The target is a MerR family transcriptional regulator from Actinomycetota, possibly just one domain of it.

Target sequence: MNADRHTGPAGRDLAAEQAVELTVVARQAGVKIVHVRRYLEFGLFEPHPAAVAETPRFDPSSAARVARAERLRRDLGLNYAGAVLACELLDRISELKARL

Starting nanobody, numbered sequentially along the chain: QVQLQESGGGLVQAGGSLRLSCAASGRFFSFYNFGWFRKAPGKEREFVAAISWSDDSTYYADSVKGRFAFSRDNAKNTVYLQMNSLKPEDTAVYYCVAVLLGPGPSPDPEEYDYWGQGTQVTVSS

Backbone model:
């Protein structure tokens, strides 16, 4: 995979400029920050690589992943690790169906 | 998930020194706020010190200011509480605490998600 970044006119990483702080992820997901921290610790989403130099920041799409994981955790009675695994498996299923 | 393991507690004479260590396992060590709380028999749990992930700023309870120093070693994934000029009233079980990406050093125990098992510090006359 090309680790190529989508840079703008001044060589800036435009994806890093759109990255948001963890509190914004929590607000957009409608999930309490304590749960969002747990999902981050369990690898549901990751800090944006170019955005972690001083303050960790995250792709805005992380909020949708957090919201899904929290619903699975609550509705199915999963622990955090289980909710993360379920999200990963559902992503894999969707990917495989798209190839049919 | 972070796990916290305290060490360095023990028995010391008044006026002596101890250094508590708290080793943290897991990801993102440098982005945790850490703190120390203590619990003495017959007393409520008491805030001792906190250190912020963002700038290593520290905050101390008035009872320990000037005697205790909180520091962080990112290379060893460990934080330290240097306790000098110890007094009998410092006798307690000391707990290391942590929260990922906390807003600042906090004396509120509810701000911390992770608690160690505690280490006993006993200061004799």
């Amino acid at each position: 995979m090309n680790a190529d970044r989508h840079t703008g006119p001044a060589g800036r990483d435009l994806a890093a400029e759109q990255a948001v702080e963890l509190t914004v992820v929590a607000r957009q997901a409608g999930v309490k920050i304590v749960h969002v921290r747990r999902y981050l610790e369990f690898g549901l989403f990751e800090p944006h690589p170019a955005a972690v130099a001083e303050t960790p920041r995250f792709d805005p799409s992380s909020a949708a992943r957090v919201a899904r994981a929290e619903r699975l955790r609550r509705d199915l009675g999963l622990n955090y690790a289980g909710a993360v695994l379920a999200c990963e498996l559902l992503d894999r299923i969707s990917e495989l169906k798209a190839r049919l | 998930q972070v796990q916290l393991q305290e060490s360095g507690g023990g028995l010391v004479q008044a006026g002596g020194s101890l250094r508590l260590s708290c080793a943290a396992s897991g990801r993102f060590f440098s982005f945790y706020n850490f703190g120390w709380f203590r619990k003495a028999p017959g007393k409520e749990r008491e805030f001792v010190a906190a250190i912020s992930w963002s700038d290593d700023s520290t905050y101390y309870a008035d009872s320990v200011k000037g005697r205790f120093a909180f520091s962080r070693d990112n290379a060893k994934n460990t934080v330290y509480l240097q306790m000098n000029s110890l007094k009998p009233e410092d006798t307690a079980v000391y707990y290391c605490v942590a929260v990922l990406l906390g807003p600042g050093p906090s004396p509120d125990p509810e701000e911390y998600d992770y608690w160690g098992q505690g280490t006993q510090v006993t200061v004799s006359s």

All structures and changes in binding described here are computational predictions, not experimental observations.

What happens with F28L + G102E, when the binder's F28 in CDR1 rests against the target's L40 and P47, and G102 in CDR3 only grazes the target's R37? Predicted binding is greatly reduced, and the model cannot place the nanobody reliably. Losing an aromatic ring or a flexible glycine could each be responsible. The starting design remains the parent, the best design so far, on which each round builds.

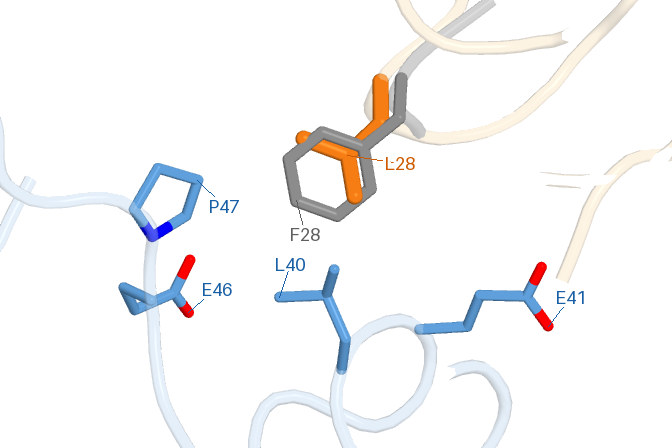
F28L near the target's L40, E41, E46 and P47, with the old side chain in gray, the new one in orange and target residues in blue. Here and below, any dashes link polar atoms that lie close in one sampled model; only those that persist from model to model count as bonds in the text.

How does L100V + D113R fare? In CDR3, L100 lies against the target's R37, L40 and E41 and hydrogen-bonds to R37 through the backbone, while D113 brushes the target's V34, R37 and R38. The variant scores far below the parent, with no dependable binding geometry. Valine may be too short, or the new arginine may be repelled by the target's arginines.

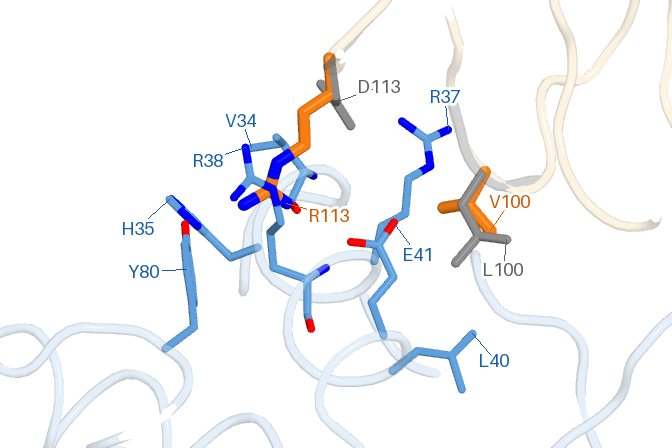
L100V + D113R laid onto the parent's pose, near the target's V34, R37, R38, L40 and E41.

The binder's F31, in CDR1, touches the target's P56. What does F31W do? The modelled interaction gets much stronger. Tryptophan keeps P56 and also reaches the target's P47. Proline rings stack well against aromatic faces, so the broader indole probably helps by spanning both. This variant becomes the parent.

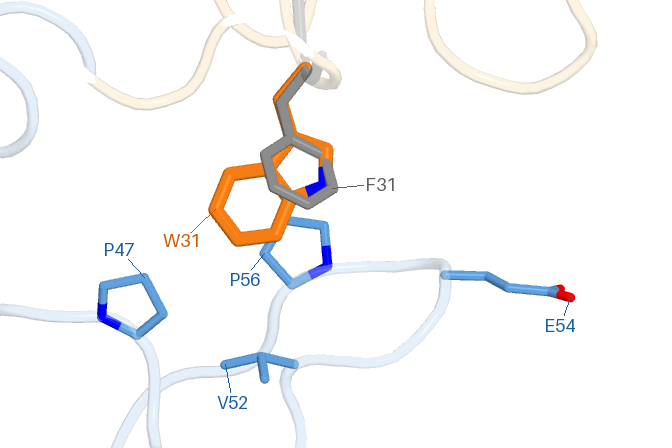
F31W with the target's P47, V52, E54 and P56.

What about L100P, at the leucine that meets the target's L40 and E41 and makes a backbone hydrogen bond with R37? It is predicted to destabilize the complex severely, leaving the pose uncertain. Proline lacks both leucine's reach and a backbone NH, and it constrains the loop; any of these could matter.

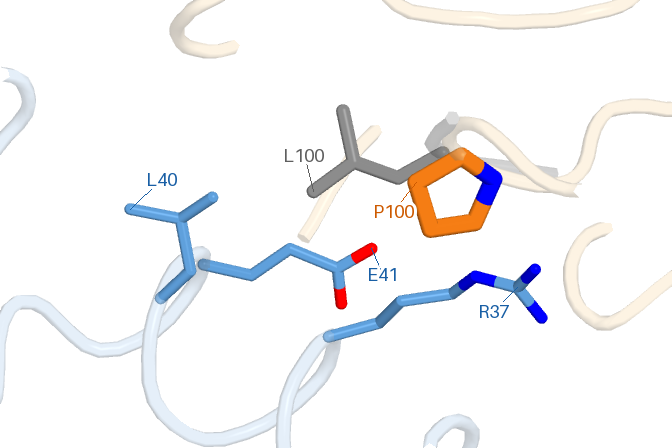
L100P laid onto the parent's pose, beside the target's R37, L40 and E41.

Y32 in CDR1 hydrogen-bonds to the target's E41, and L101 in CDR3 touches the target's L22 and P56, with a backbone hydrogen bond to R37. Where does Y32R + L101V land? It scores below the parent. R32 forms a salt bridge with E41, V101 keeps leucine's partners, and the binder's R27 gains a hydrogen bond to the backbone of the target's L40. These contacts look favorable and do not explain the decline.

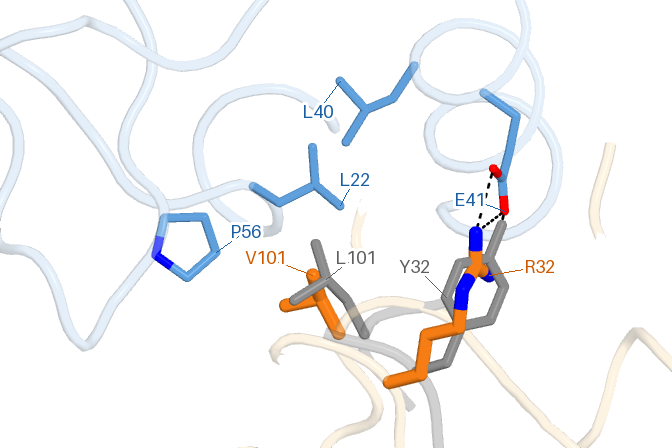
Y32R + L101V among the target's L22, L40, E41 and P56.

What if both CDR3 leucines change, as in L100Y + L101Q? L100 sits against the target's L40 and E41, L101 against L22 and P56, and both make backbone hydrogen bonds with R37. Predicted binding drops sharply, and no trustworthy pose emerges. A bulky ring and a polar amide may each fit poorly where leucine covered a largely nonpolar surface.

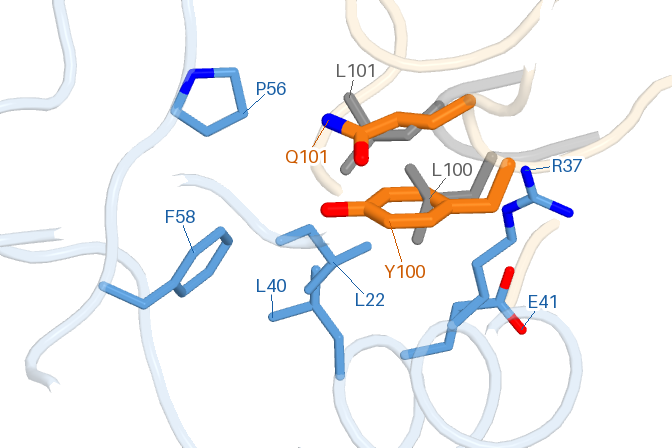
L100Y + L101Q laid onto the parent's pose, near the target's L22, R37, L40, E41 and P56.

The binder's S54 in CDR2 has no lasting contact, while Y114 in CDR3 hydrogen-bonds to the target's R38 and E41 and leans on E41. What comes of S54K + Y114W? Predicted binding is improved. W114 gives up the hydrogen bond to R38 but keeps the one to E41 and lies against both side chains. K54 only skims the target's T55, and the binder's R27 picks up the hydrogen bond to the backbone of the target's L40. The indole's wider surface is a plausible cause, though neither mutation is tested alone. Both join W31 in the new parent.

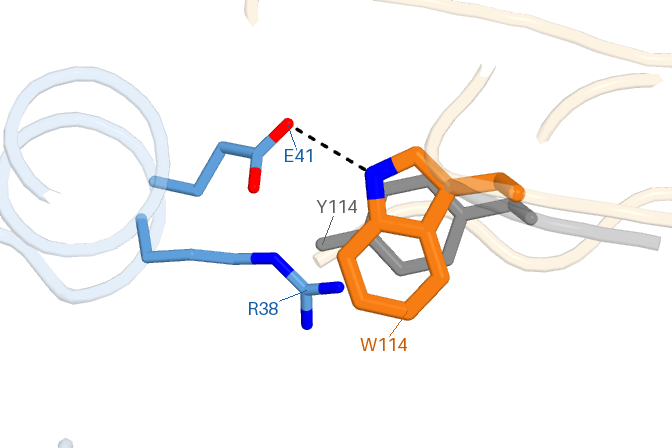
Y114W with the target's R38 and E41.

How does the model judge F28P + L100F, given that F28 covers the target's L40 and P47, and L100 engages R37, L40 and E41? The pair is expected to hurt badly, and the nanobody's position becomes unclear. Proline removes a ring and may bend CDR1, while phenylalanine may be the wrong shape for leucine's place.

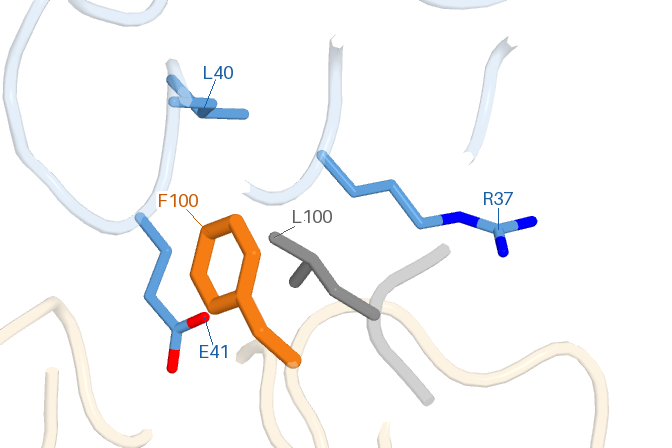
L100F beside the target's R37, L40 and E41.

V99, in CDR3, sits against the target's R37. What is the effect of V99M? The modelled interaction gets much weaker. Methionine still touches R37, and the binder's Y32 now presses against the target's E41, but the binder's D113 also ends up close to E41, acid beside acid. The longer side chain may shift its neighbors into this repulsive arrangement.

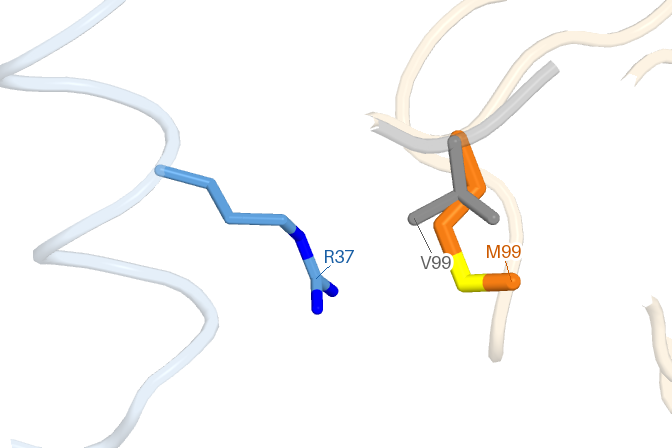
V99M next to the target's R37.

What does F28H make of phenylalanine's place against the target's L40 and P47? It scores far below the parent. Histidine keeps P47 and adds a hydrogen bond to the target's E46, and the binder's Y32 settles against the target's E41, but the contact between position 28 and L40 is gone. An exposed hydrogen bond probably cannot repay the lost hydrophobic burial.

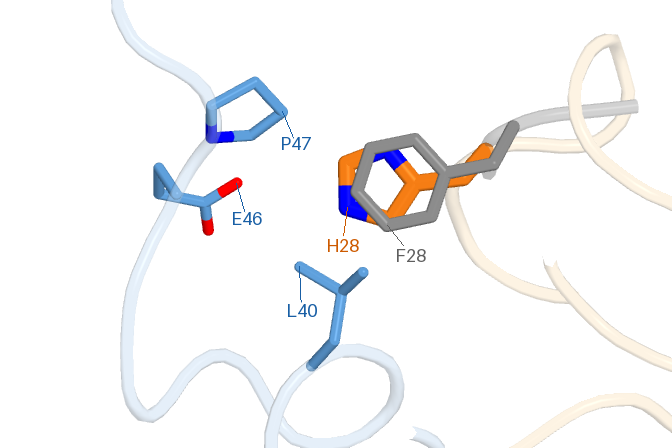
F28H with the target's L40, E46 and P47.

L101 touches the target's L22 and P56, so what follows from L101A? Predicted binding is strongly reduced. Alanine reaches neither residue and makes only glancing contact with the target's R37. With nothing else mutated, this suggests that filling the nonpolar space between L22 and P56 matters a great deal.

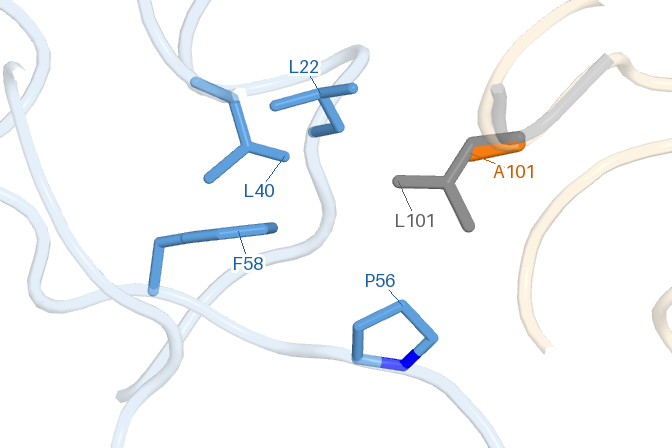
L101A near the target's L22, L40, P56 and F58.

And D113Q, at an aspartate that only brushes the target's V34, R37 and R38? The modelled interaction gets weaker. Yet glutamine makes closer contact, lying against V34 and R37 and hydrogen-bonding to the backbone of V34. The likely cost is the negative charge, which can attract the target's arginines without touching them firmly. That would also fit the earlier result with D113R.

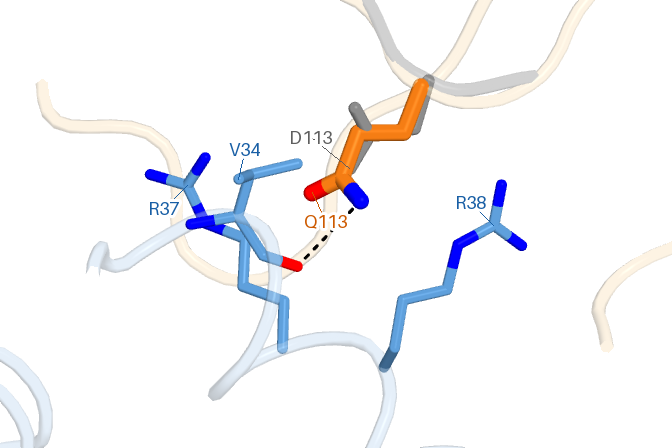
D113Q with the target's V34, R37 and R38.

F28 meets the target's L40 and P47, and L101 meets its L22 and P56. How does F28I + L101F compare with the parent? It is predicted to destabilize the complex greatly. I28 holds L40 but loses P47, while F101 adds L40 to leucine's contacts. Elsewhere, the binder's R27 loses its hydrogen bond to L40, V99 leaves the target's R37, and W53 in CDR2 slides from the target's T55 to E54. Such scattered changes suggest that the nanobody sits differently, and either mutation could be the cause.

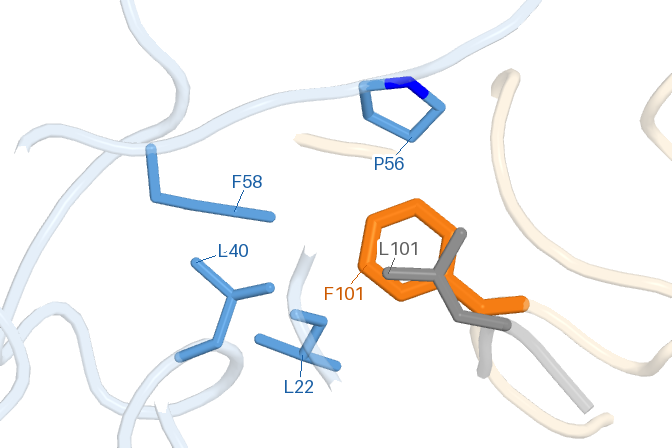
L101F among the target's L22, L40, P56 and F58.

R27 in CDR1 forms a salt bridge with the target's E46 and a hydrogen bond to the backbone of L40. Does R27V help or hurt? It is expected to hurt. Valine makes no sustained contact, and although the binder's Y32 gains contact with the target's E41, that does not compensate. Arginine's length and charge appear useful here, though losing them costs less than replacing F28 with histidine.

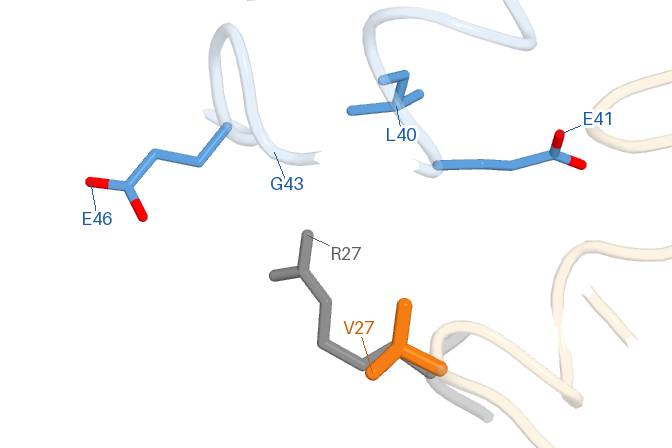
R27V near the target's L40, E41, G43 and E46.

What happens when both introduced tryptophans change, in W31R + W114Y? In this parent, W31 spans the target's P47 and P56 and hydrogen-bonds to the backbone of E54; W114 lies along the target's R38 and E41, hydrogen-bonding to E41. The variant scores far below the parent. R31 hydrogen-bonds to the backbone of the target's V52 and E54 and keeps P56, but loses P47. Y114 touches and hydrogen-bonds to both R38 and E41. The added polar contacts apparently do not replace the broad rings, though each mutation's share is unknown.

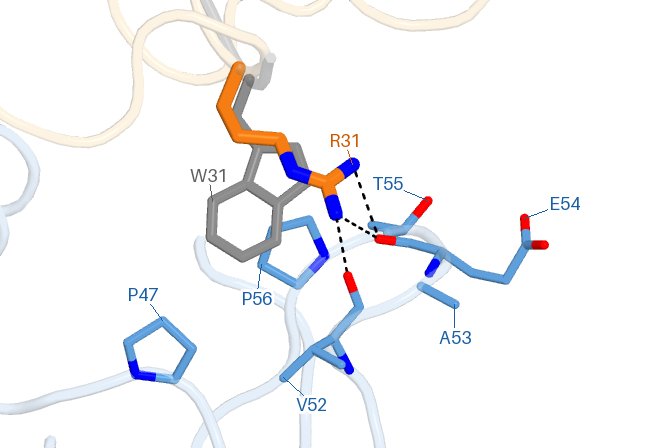
W31R with the target's P47, V52, E54 and P56.

What about V99I + L100R, where V99 touches the target's R37 and L100 contacts R37, L40 and E41? Predicted binding falls steeply, and the model settles on no reliable arrangement. Arginine might pair with E41, but it also brings positive charge close to R37. Isoleucine may add crowding, as methionine perhaps did.

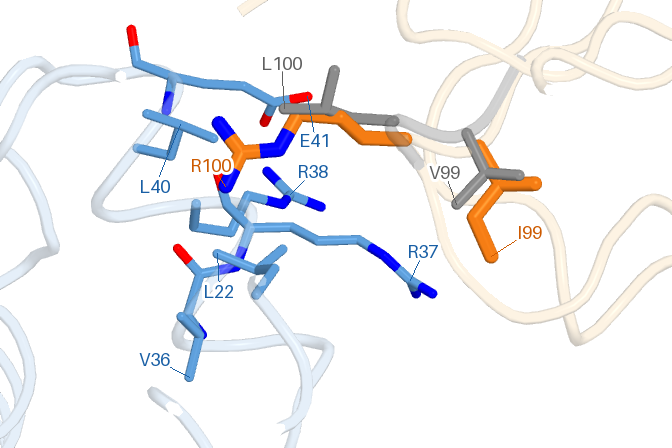
V99I + L100R laid onto the parent's pose, near the target's R37, R38, L40 and E41.

L101 rests on the target's L22 and P56, and W114 on R38 and E41. What does L101F + W114Y yield? The modelled interaction gets far weaker. F101 extends to the target's L40 and F58 while keeping L22 and P56, and Y114 again touches and hydrogen-bonds to R38 and E41. The contacts alone do not account for the loss. Phenylalanine may overfill the site, but the return to tyrosine could also contribute.

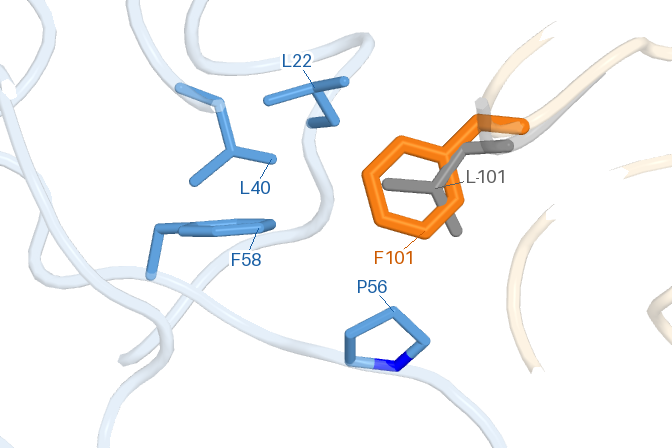
L101F with the target's L22, L40, P56 and F58.

What does L100S do where leucine lies against the target's R37, L40 and E41, with a backbone hydrogen bond to R37? Predicted binding is greatly reduced. Serine keeps its contacts with R37 and hydrogen-bonds to E41, but no longer reaches L40. The binder's V2, F28 and Y32 gain contact with E41, while W114 loses its hydrogen bond to it. Since the backbone bond survives, leucine's nonpolar bulk and shape are probably what count, consistent with the other replacements here.

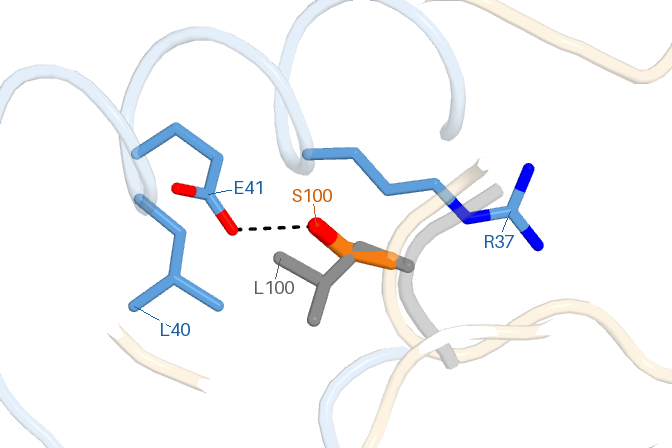
L100S beside the target's R37, L40 and E41.

How does F28T fare in place of the ring that covers the target's L40 and P47? It is expected to hurt severely. Threonine keeps no stable contact, and the binder's Y32 again moves against the target's E41 without making up for it. As with the other replacements at position 28, the side chain probably cannot span L40 and P47 the way phenylalanine does.

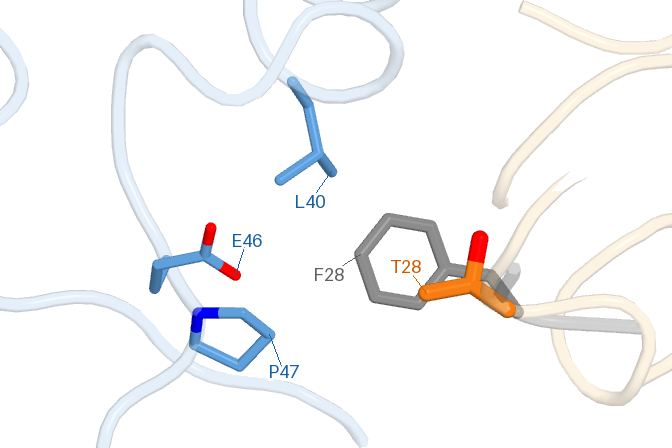
F28T near the target's L40, E46 and P47.

The best design overall carries F31W + S54K + Y114W. Its predicted binding is far better than that of the starting nanobody, and its interface is modelled with confidence.

Final sequence: QVQLQESGGGLVQAGGSLRLSCAASGRFFSWYNFGWFRKAPGKEREFVAAISWKDDSTYYADSVKGRFAFSRDNAKNTVYLQMNSLKPEDTAVYYCVAVLLGPGPSPDPEEYDWWGQGTQVTVSS

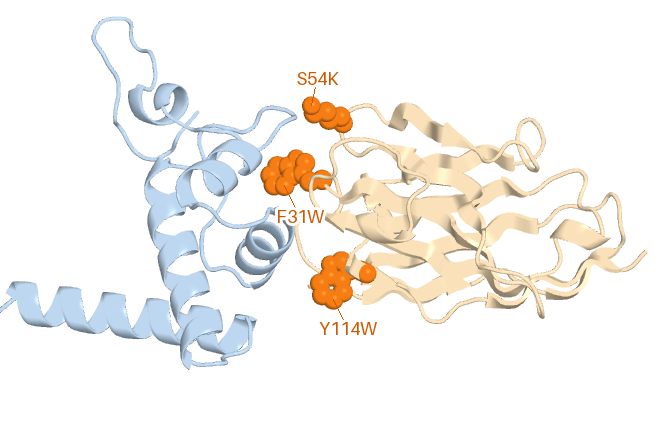
The whole final complex, with the target in pale blue, the binder in pale orange and the side chains that differ from the start as orange spheres.

What, then, does this target want from a binder? The predictions favor well-fitted nonpolar side chains over its L22, L40, P47 and P56. In CDR1, that means phenylalanine at 28 to span L40 and P47, and tryptophan at 31, the one gain traced to a single mutation, to span P47 and P56. In CDR3, it means a compact valine at 99 against the target's R37, leucine at 100 across R37, L40 and E41, and leucine at 101 between L22 and P56.

Around this core, the predictions favor arginine at binder position 27 facing the target's E46, and aspartate at 113 near its R37 and R38. Tryptophan at 114, along the target's R38 and E41, also looks favorable, though it was only tested alongside other mutations, as was K54. The best design retains Y32, hydrogen-bonded to the target's E41, and W53, against its T55 and P56.

The predictions argue against shrinking the core side chains or making them polar, lengthening V99, and removing the charges at 27 and 113. Larger rings at 100 and 101 appeared only in paired mutations, all predicted to bind much more weakly. Extra contacts alone are a poor guide: new hydrogen bonds repeatedly failed to make up for lost nonpolar contact or a lost charge.